The starting design was an antibody Fv set against a largely helical face of a Streptomyces STAS domain protein. Structures here were computed rather than measured, and each substitution's effect was inferred from a prediction of the complex.

Target: MNADRYDYLDLVTTVDGSGVARIRLGGELDWETADDLTAAARSCLTADPPPRRLRLDCAGLTLCDSLGLAALLMIHRKAGETGTPLHLDNRPPLLDRLLELTGTAYLFATAEEAGGRMAAAEQAAATRPAPPPPPSS

Starting design: VH: QVQLVQSGAEVKKPGASVKVSCKASGYTFTVFPMNWMRQAPGQGLEWMGWIFPMELITKYADKFQGRVTFTLDTSISTAYMELSRLRSDDTAVYYCARLTVNMMALDYWGQGTLVTVSS VL: DVVMTQSPLSLPVTLGQPASISCRSSQSLFDPLLPTWLHWYLQKPGQSPQLLIYKVSNRYSGVPDRFSGSGSGTDFTLKISRVEAEDVGVYYCMQANELPLTFGQGTKLEIK

A model of the two together, with the target as the first chain:
């Protein structure tokens, strides 16, 4: 078929009543679409008031190239600058593998990993008598 | 035009170090892992490792761990490979190549740098 | 490490005849949810390697359609339907499913 045809990325942004911003990704995150995601994330992160956390729902993501990965890394950096926790939810196996192979997986803690890290920090603090840590997730 | 241009051939004595440069142009340097391979005369290709410039993440093949160092100068879009404590069996052509993550493939290669290690 | 084994290592071919190169991995590169990142490179005499086929069967930009790739699991094949003089060189398979990235030993294609 047409060799220069490129897929596009659907982005659906919501903010819930608890201040969680969500961007649902559908399609291909690549050189043509990376700027769209970056712009949507910047809009969320610079809102007034800023969100309590930003979640990118990656379930519909079918492709990620180098510029797509760079967009995710830049959004992570920007979220860190604003103190906003960032999560990549529902990562398809392809994205997980790319993050693992590039050594960048540690930057994108799952909700379960974030909860576990928090529980571990509370356990370290609780070596003095203190309440039990919250449940993970 | 994506282009990777490497530094010129080098002759070294055993025990010395060599530093090979790879200057990138025609693409955003920081978003593609830069790989290093070598090819001894008449032999096949051997992956030495990579550096991901955006996060300064390095991976070294076990064989070269402790002797090889990858560095960058992002202001001039240049990657460097330094191999220390050279031996005669380090004589090879050294290549840089960029990795594209959507293919996980080495799509553009430098022209190669011959390093000769002889007493 | 995933060991990639090519055969034959030397492949003399008459111009215009087909050629076939085998590449076998020491462990399966199949995953039901991931691509098989098995690639083929050509190193022409005096040149650096160039990408021919990516992800088993996809021709890279500018690669003639006489080149095709196939296979799955542990067994992969590169075929040239009619060998031309410009096809001379050393062919390498490479896998990117696991680190370290590993190449086959190379297959030297020569015109008889």
């Amino acid at each position: 078929m047409n060799a220069d045809r490129y897929d596009y990325l659907d982005l659906v942004t919501t903010v819930d009543g608890s201040g969680v911003a969500r961007i649902r990704l559908g399609g291909e995150l690549d050189w043509e679409t990376a700027d769209d995601l970056t712009a949507a994330a910047r809009s969320c992160l610079t809102a007034d008031p800023p969100p309590r956390r930003l979640r990118l729902d990656c379930a519909g993501l079918t492709l990620c190239d180098s510029l797509g990965l760079a967009a995710l890394l830049m959004i992570h950096r920007k979220a860190g600058e604003t103190g906003t926790p960032l999560h990549l939810d529902n990562r398809p196996p392809l994205l997980d593998r790319l993050l693992e192979l590039t050594g960048t997986a540690y930057l994108f803690a799952t909700a379960e990993e974030a909860g576990g890290r928090m529980a571990a920090a509370e356990q370290a603090a609780a070596t003095r008598p203190a309440p039990p840590p919250p449940p993970s997730s | 035009q994506v282009q990777l241009v490497q530094s010129g051939a080098e002759v070294k004595k055993p025990g010395a170090s060599v530093k090979v440069s790879c200057k990138a142009s025609g693409y955003t340097f920081t978003v593609f892992p830069m790989n290093w391979m070598r090819q001894a005369p008449g032999q096949g290709l051997e992956w030495m490792g990579w550096i991901f410039p955006m996060e300064l993440i390095t991976k070294y093949a076990d064989k070269f761990q402790g002797r090889v160092t990858f560095t960058l100068d992002t202001s001039i879009s240049t990657a460097y490979m330094e191999l220390s404590r050279l031996r005669s069996d380090d004589t090879a052509v050294y290549y840089c190549a960029r990795l594209t993550v959507n293919m996980m493939a080495l799509d553009y290669w430098g022209q190669g740098t011959l390093v000769t290690v002889s007493s | 490490d995933v060991v990639m084994t090519q055969s034959p290592l030397s492949l003399p071919v008459t111009l215009g005849q087909p050629a076939s190169i085998s590449c076998r991995s020491s462990q399966s590169l199949f995953d039901p949810l991931l691509p098989t990142w098995l690639h083929w490179y050509l190193q022409k005499p005096g040149q650096s390697p160039q990408l021919l086929i990516y992800k088993v069967s996809n021709r890279y930009s500018g690669v003639p359609d006489r080149f095709s790739g196939s296979g799955s699991g542990t067994d992969f094949t590169l075929k040239i339907s009619r060998v031309e003089a410009e096809d001379v060189g050393v062919y390498y398979c490479m896998q990117a499913n696991e680190l370290p990235l590993t190449f086959g030993q190379g297959t030297k294609l020569e015109i008889k």

With each chain numbered sequentially, heavy-chain CDR-H2 covered the target's Leu69, Leu73 and Thr102, while CDR-H1 and CDR-H3 met around the target's Ser66. The light chain lay along the target's Pro93 to Leu101. This design served as the lead, the basis for new mutants until one bettered it.

The first mutant combined light-chain p.Asn97Asp and p.Leu99Ile. The asparagine had made a backbone hydrogen bond with target Arg97, and the leucine had rested on target Leu101. With both substitutions in place, predicted affinity was higher, making this the current lead. The aspartate kept the hydrogen bond and added a salt bridge to target Arg128, while the isoleucine only grazed Leu101. The new charge pair may have helped, although light-chain Glu98 lost its bridge to target Arg97.

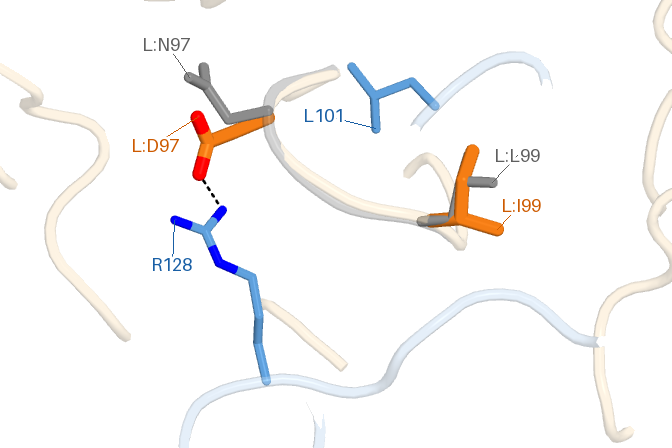
Light-chain p.Asn97Asp and p.Leu99Ile are shown with target Leu101 and Arg128, with old side chains gray, new ones orange and target residues blue. These views use one predicted model apiece and draw its polar contacts as dashes; the text goes by what most predictions agree on, which may be fewer bonds.

Next came heavy-chain p.Met54Ile with light-chain p.Pro35Ile. The methionine had touched target Ala70, Leu73, Met74 and Arg77, and the proline target Leu94. I'd call this pair a big loser for predicted binding. No reliable pose emerged, so a poor fit of the branched side chains remained only a guess.

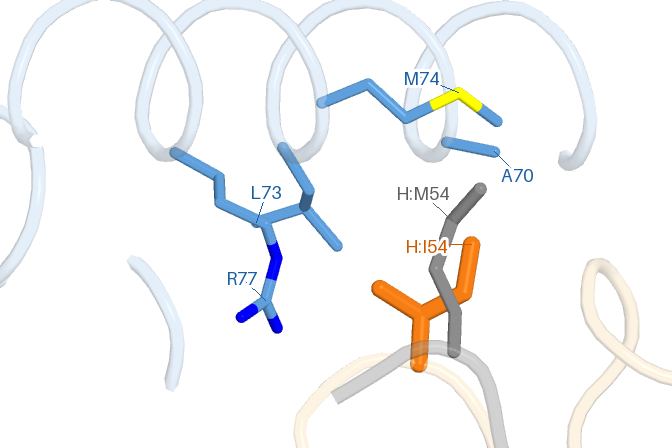
Heavy-chain p.Met54Ile is shown with target Ala70, Leu73, Met74 and Arg77.

Heavy-chain p.Val31Ile and p.Asn102Gln enlarged a valine lying against target Leu67 and Ala70 and an asparagine against target Asp65. This mutant was predicted to bind far less tightly than the current lead. It could not be placed with confidence, perhaps because one site lacked room for another carbon.

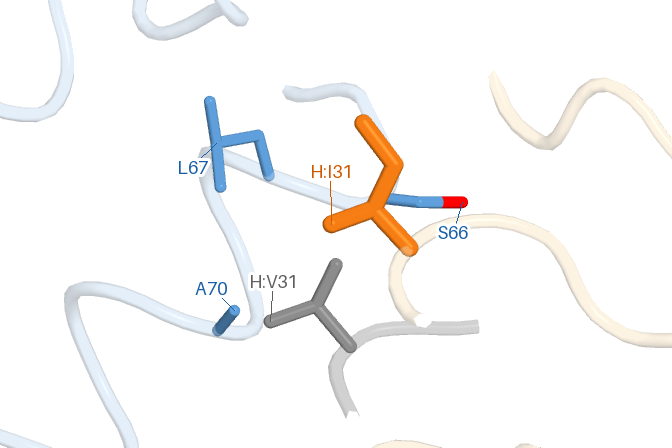
Heavy-chain p.Val31Ile appears beside target Ser66, Leu67 and Ala70.

Heavy-chain p.Met54Trp replaced the methionine over target Ala70, Leu73 and Met74, while light-chain p.Gln27Gly changed a residue with no steady contact. Modelled recognition was far poorer than in the current lead. No dependable pose was found. Tryptophan may have been too bulky, or glycine may have loosened CDR-L1.

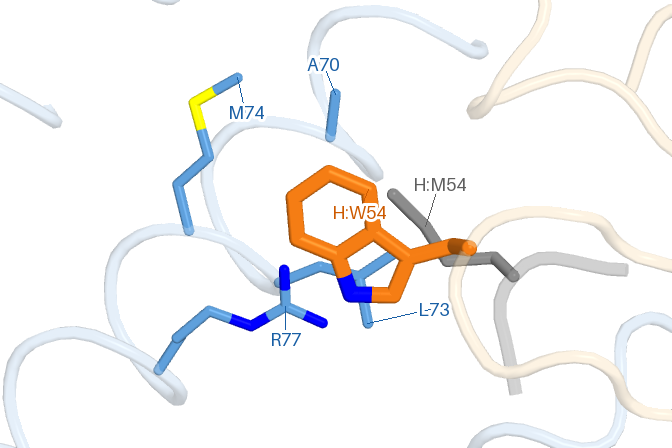
Heavy-chain p.Met54Trp is drawn with target Ala70, Leu73, Met74 and Arg77.

Heavy-chain p.Asn102Asp altered only the asparagine against target Asp65. The mutant was predicted to bind better and became the current lead. The new aspartate still touched Asp65, and the pose shifted. Neighbouring acids would ordinarily repel, so this contact did not explain the gain.

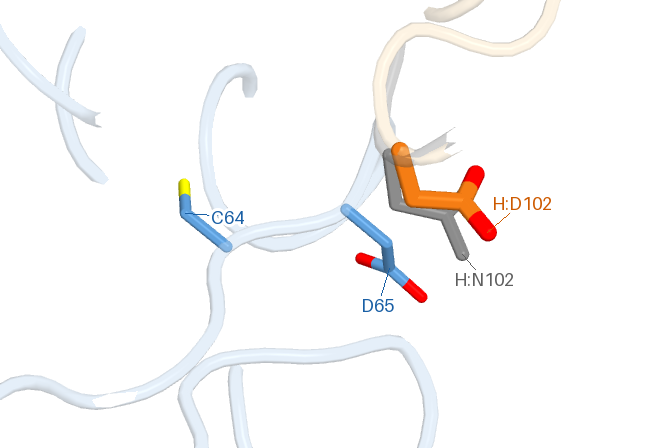
Heavy-chain p.Asn102Asp appears with target Cys64 and Asp65.

Heavy-chain p.Phe52Ile and light-chain p.Pro35Tyr replaced a ring spanning target Leu69, Leu73, Thr102 and Thr104, and the proline on target Leu94. Once both were in the sequence, expected affinity was far lower. The complex had no convincing arrangement, possibly reflecting loss of the broad ring or of proline's rigidity.

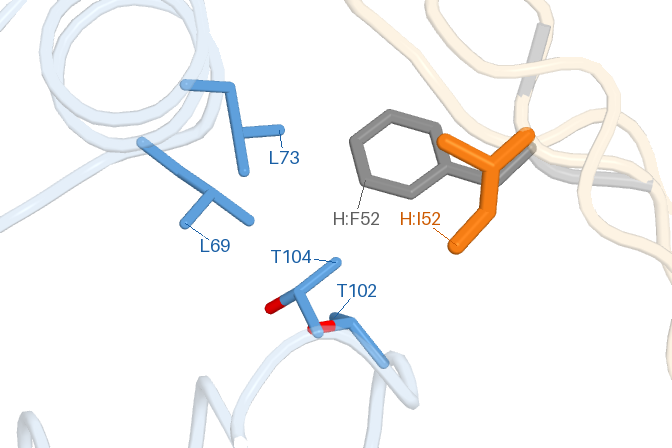
Heavy-chain p.Phe52Ile is laid onto the earlier pose, beside target Leu69, Leu73, Thr102 and Thr104.

Light-chain p.Trp37Tyr changed a framework tryptophan that reached target Leu94, Arg97, Leu98 and Leu101. I'd call it a loser for modelled binding. Tyrosine kept only Leu101, and in the shifted pose heavy-chain Phe52 lost target Thr102 and heavy-chain Met104 lost target Leu98, though heavy-chain Met54 gained target Met74. The smaller ring probably covered this helix less well in this setting.

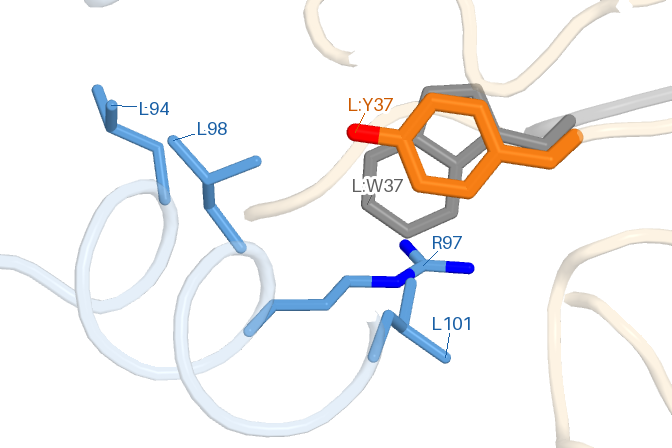
Light-chain p.Trp37Tyr is shown with target Leu94, Arg97, Leu98 and Leu101.

Heavy-chain p.Pro33Phe replaced a CDR-H1 proline that had no consistent target contact. The mutant was predicted to bind about as tightly as the current lead and was not kept. The new ring reached target Thr102 as heavy-chain Phe52 lost it, plausibly an even trade. Added contacts from heavy-chain Met54 to target Met74 and Arg77 brought no evident benefit.

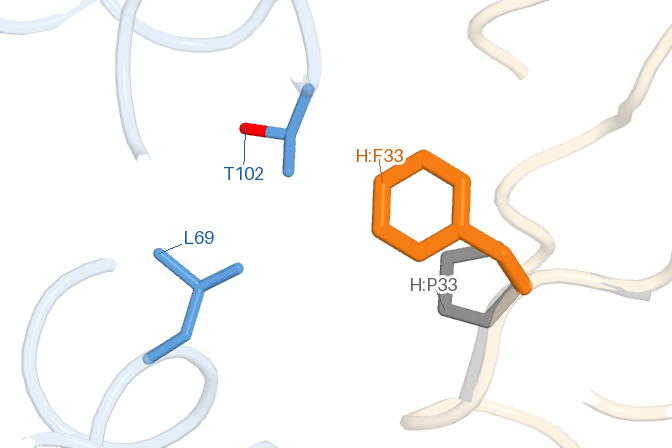
Heavy-chain p.Pro33Phe appears with target Leu69 and Thr102.

Heavy-chain p.Pro33Phe and light-chain p.Trp37Tyr then returned alongside heavy-chain p.Phe52Leu. The proline had made no steady contact, the tryptophan had lain along target Leu94 to Leu101, and the phenylalanine had spanned target Leu69, Leu73, Thr102 and Thr104. Predicted recognition improved, and all three entered the current lead. Heavy-chain Phe33 met target Thr102, heavy-chain Leu52 just brushed target Leu73, and light-chain Tyr37 held target Leu101. Perhaps leucine made room for the new phenylalanine, but it was never tested alone. Contacts to target Leu107 from heavy-chain Glu55 and to target Leu98 from heavy-chain Met104 were also lost, leaving the gain largely unexplained.

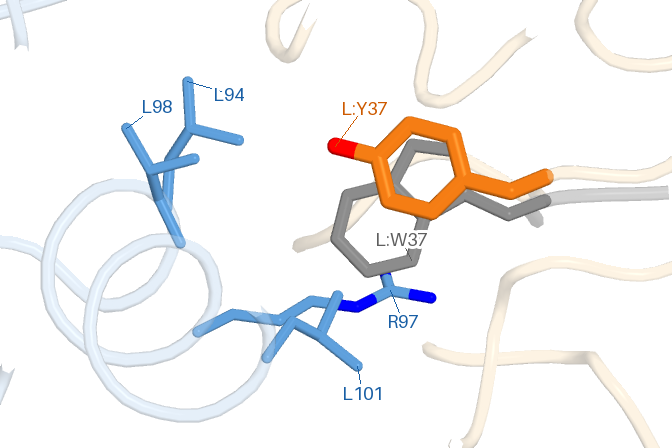
Light-chain p.Trp37Tyr is drawn beside target Leu94, Arg97, Leu98 and Leu101.

Heavy-chain p.Met104Ser and light-chain p.Asp97Phe replaced a methionine on target Leu101 and an aspartate that by now formed a salt bridge with target Arg97. The mutant was computed to bind far worse. Serine only skimmed target Arg97, phenylalanine scarcely reached Leu101, and the pose moved, rearranging CDR-H1 contacts. Losing the hydrophobic contact, the charge pair or both was the likely cost.

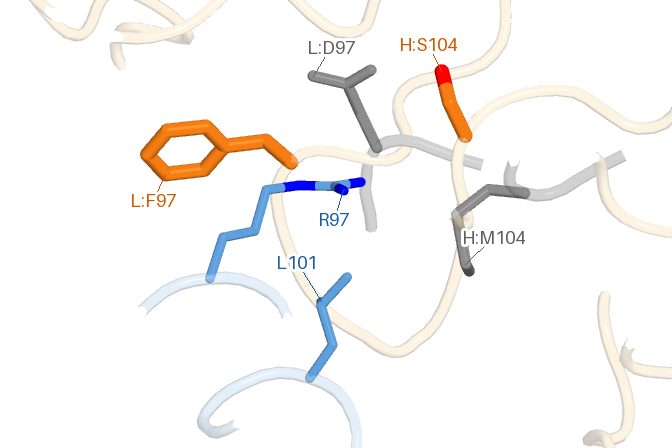
Light-chain p.Asp97Phe and heavy-chain p.Met104Ser appear with target Arg97 and Leu101.

Heavy-chain p.Leu52Asn, p.Leu99Thr and p.Met104Glu came together. The leucines had lightly touched target Leu73 and Ser66, respectively, and the methionine had leaned on target Leu101. With these substitutions, predicted affinity was much lower. No trustworthy pose resulted, perhaps because polar groups are costly to bury against a leucine-rich surface.

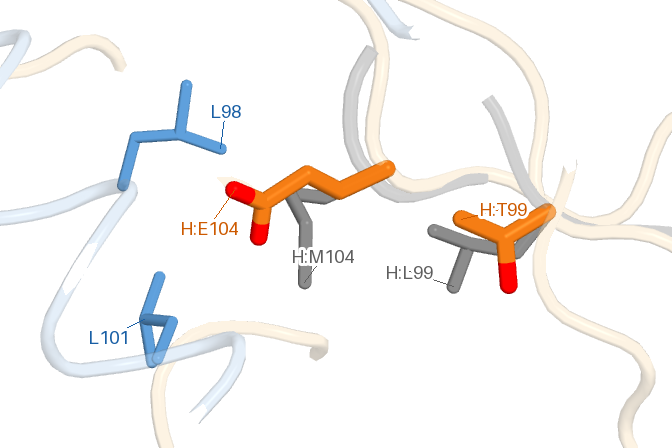
Heavy-chain p.Met104Glu and p.Leu99Thr are laid onto the earlier pose, with target Leu98 and Leu101.

Heavy-chain p.Asp102Glu and light-chain p.Asp97His changed the aspartates facing target Asp65 and Arg97, respectively. I'd count this pair a loss for predicted binding. Glutamate formed hydrogen bonds with target Ser66 but brought its charge close to Asp65. Histidine had a backbone hydrogen bond to Arg97, whose salt bridge passed to light-chain Asp31. Repulsion may have contributed, as may lost light-chain contacts with target Pro93 and Leu94.

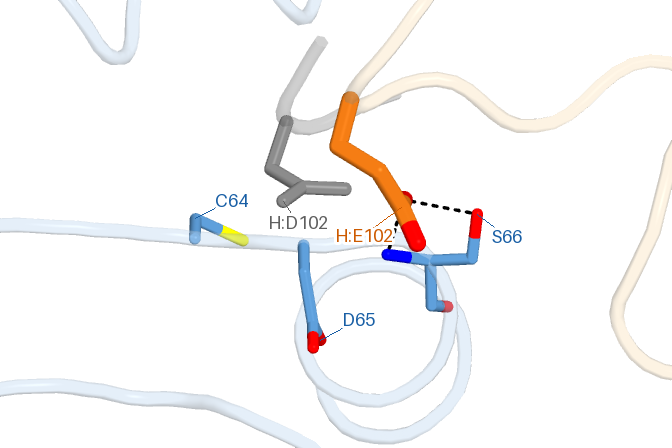
Heavy-chain p.Asp102Glu is shown with target Cys64, Asp65 and Ser66.

Heavy-chain p.Glu55Phe and p.Val101Ile were joined by light-chain p.Pro35Lys. On the target, the glutamate had touched Leu73, the valine Asp65, Ser66 and Leu98, and the proline Leu94. Computed recognition fell far below that of the current lead. Without a credible pose, contacts could not explain why.

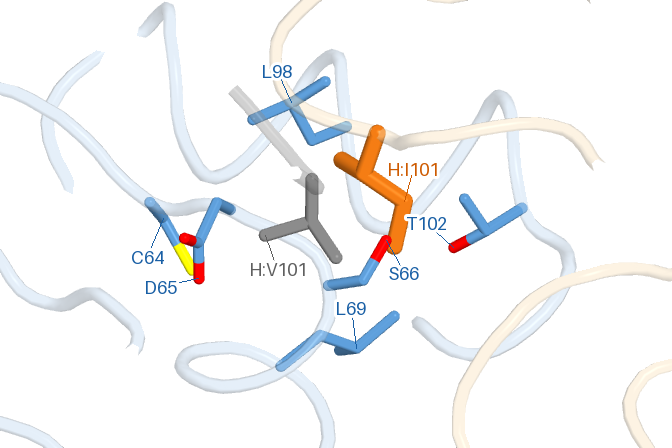
Heavy-chain p.Val101Ile appears among target Asp65, Ser66, Leu69 and Leu98.

Heavy-chain p.Met103Arg changed a CDR-H3 residue with no stable target contact. The mutant was expected to bind about as well, and the current lead stood. Arginine found no steady partner either, suggesting that this side chain contributed little to the interface.

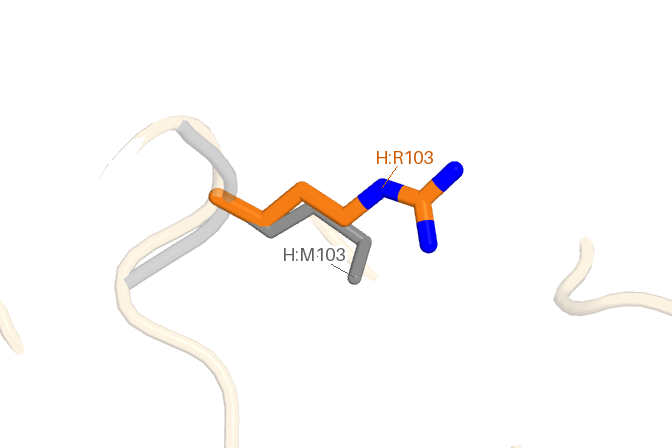
Heavy-chain p.Met103Arg is shown with no target residue near enough to draw.

Heavy-chain p.Glu55Leu and p.Val101Ile, with light-chain p.Pro35Asp, revisited the residues on target Leu73, Ser66 and Leu94, respectively. Once they were in place, modelled affinity was far lower. In a shifted pose, leucine retained Leu73, and isoleucine gained target Leu69 but lost valine's backbone hydrogen bond to Ser66. Aspartate made no steady contact, and light-chain Leu34 left target Pro93. The missing hydrogen bond or the disturbed CDR-L1 could have been responsible.

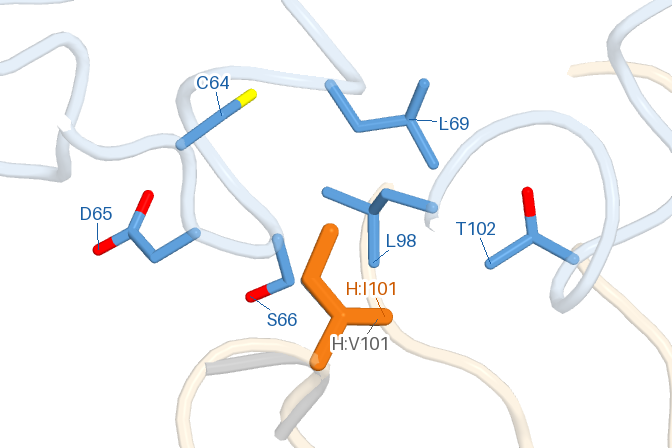
Heavy-chain p.Val101Ile is drawn with target Asp65, Ser66, Leu69 and Leu98.

Heavy-chain p.Val101Thr accompanied light-chain p.Leu34Gln and p.Tyr37Gln. On the target, the valine had met Asp65, Ser66 and Leu98, the leucine Pro93, Leu94 and Arg97, and the tyrosine Leu101. I'd call the trio a heavy loser for predicted binding. Its placement was uncertain, plausibly because all three positions became more polar opposite hydrophobic partners.

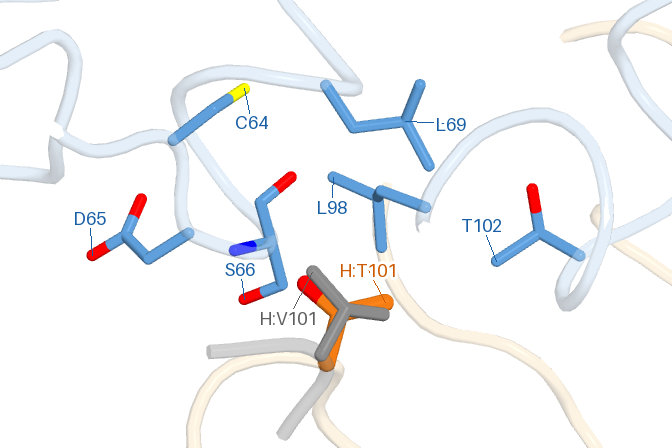
Heavy-chain p.Val101Thr is shown among target Asp65, Ser66, Leu69 and Leu98.

The best design overall carried heavy-chain p.Pro33Phe, p.Phe52Leu and p.Asn102Asp, with light-chain p.Trp37Tyr, p.Asn97Asp and p.Leu99Ile. It was predicted to bind far better than the starting design, although confidence in its interface was only moderate.

Final design: VH: QVQLVQSGAEVKKPGASVKVSCKASGYTFTVFFMNWMRQAPGQGLEWMGWILPMELITKYADKFQGRVTFTLDTSISTAYMELSRLRSDDTAVYYCARLTVDMMALDYWGQGTLVTVSS VL: DVVMTQSPLSLPVTLGQPASISCRSSQSLFDPLLPTYLHWYLQKPGQSPQLLIYKVSNRYSGVPDRFSGSGSGTDFTLKISRVEAEDVGVYYCMQADEIPLTFGQGTKLEIK

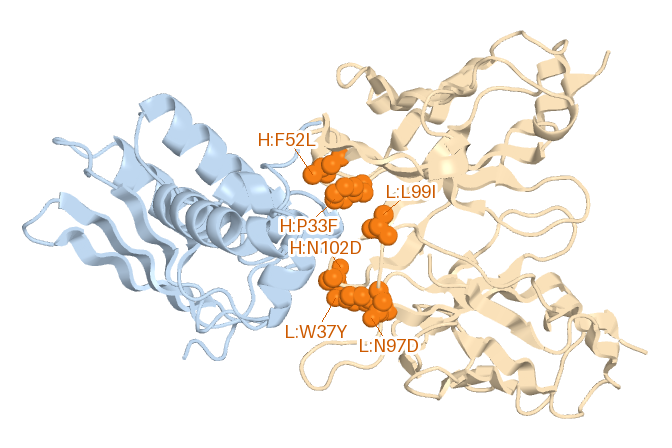
The whole final complex is shown with the target pale blue, the binder pale orange and side chains that differ from the start as orange spheres.

Against this target, the predictions favored broad hydrophobic coverage with a few well-placed polar contacts. Heavy-chain Val31, Phe32 and Met54 covered the target's Leu67, Ala70 and Leu73. Heavy-chain Phe33, Trp50 and Met104, with light-chain Tyr37, put aromatic and nonpolar groups around target Leu101 and Thr102, while light-chain Leu33, Leu34 and Pro35 covered target Pro93 and Leu94. The polar anchors were the backbone hydrogen bond between heavy-chain Val101 and target Ser66, and the salt bridge between light-chain Asp97 and target Arg97. At heavy-chain position 102, a short aspartate was preferred despite its acidic neighbour.

The predictions disfavored mutants that made hydrophobic contact residues polar, lengthened heavy-chain residue 102, or replaced heavy-chain Met54 or Val101, or light-chain Pro35 or Asp97. Those substitutions always came in combinations, so individual blame remained uncertain. Context mattered for gains too: heavy-chain Phe33 and light-chain Tyr37 were favored as a set with heavy-chain Leu52, although alone the first was predicted to be neutral and the second harmful.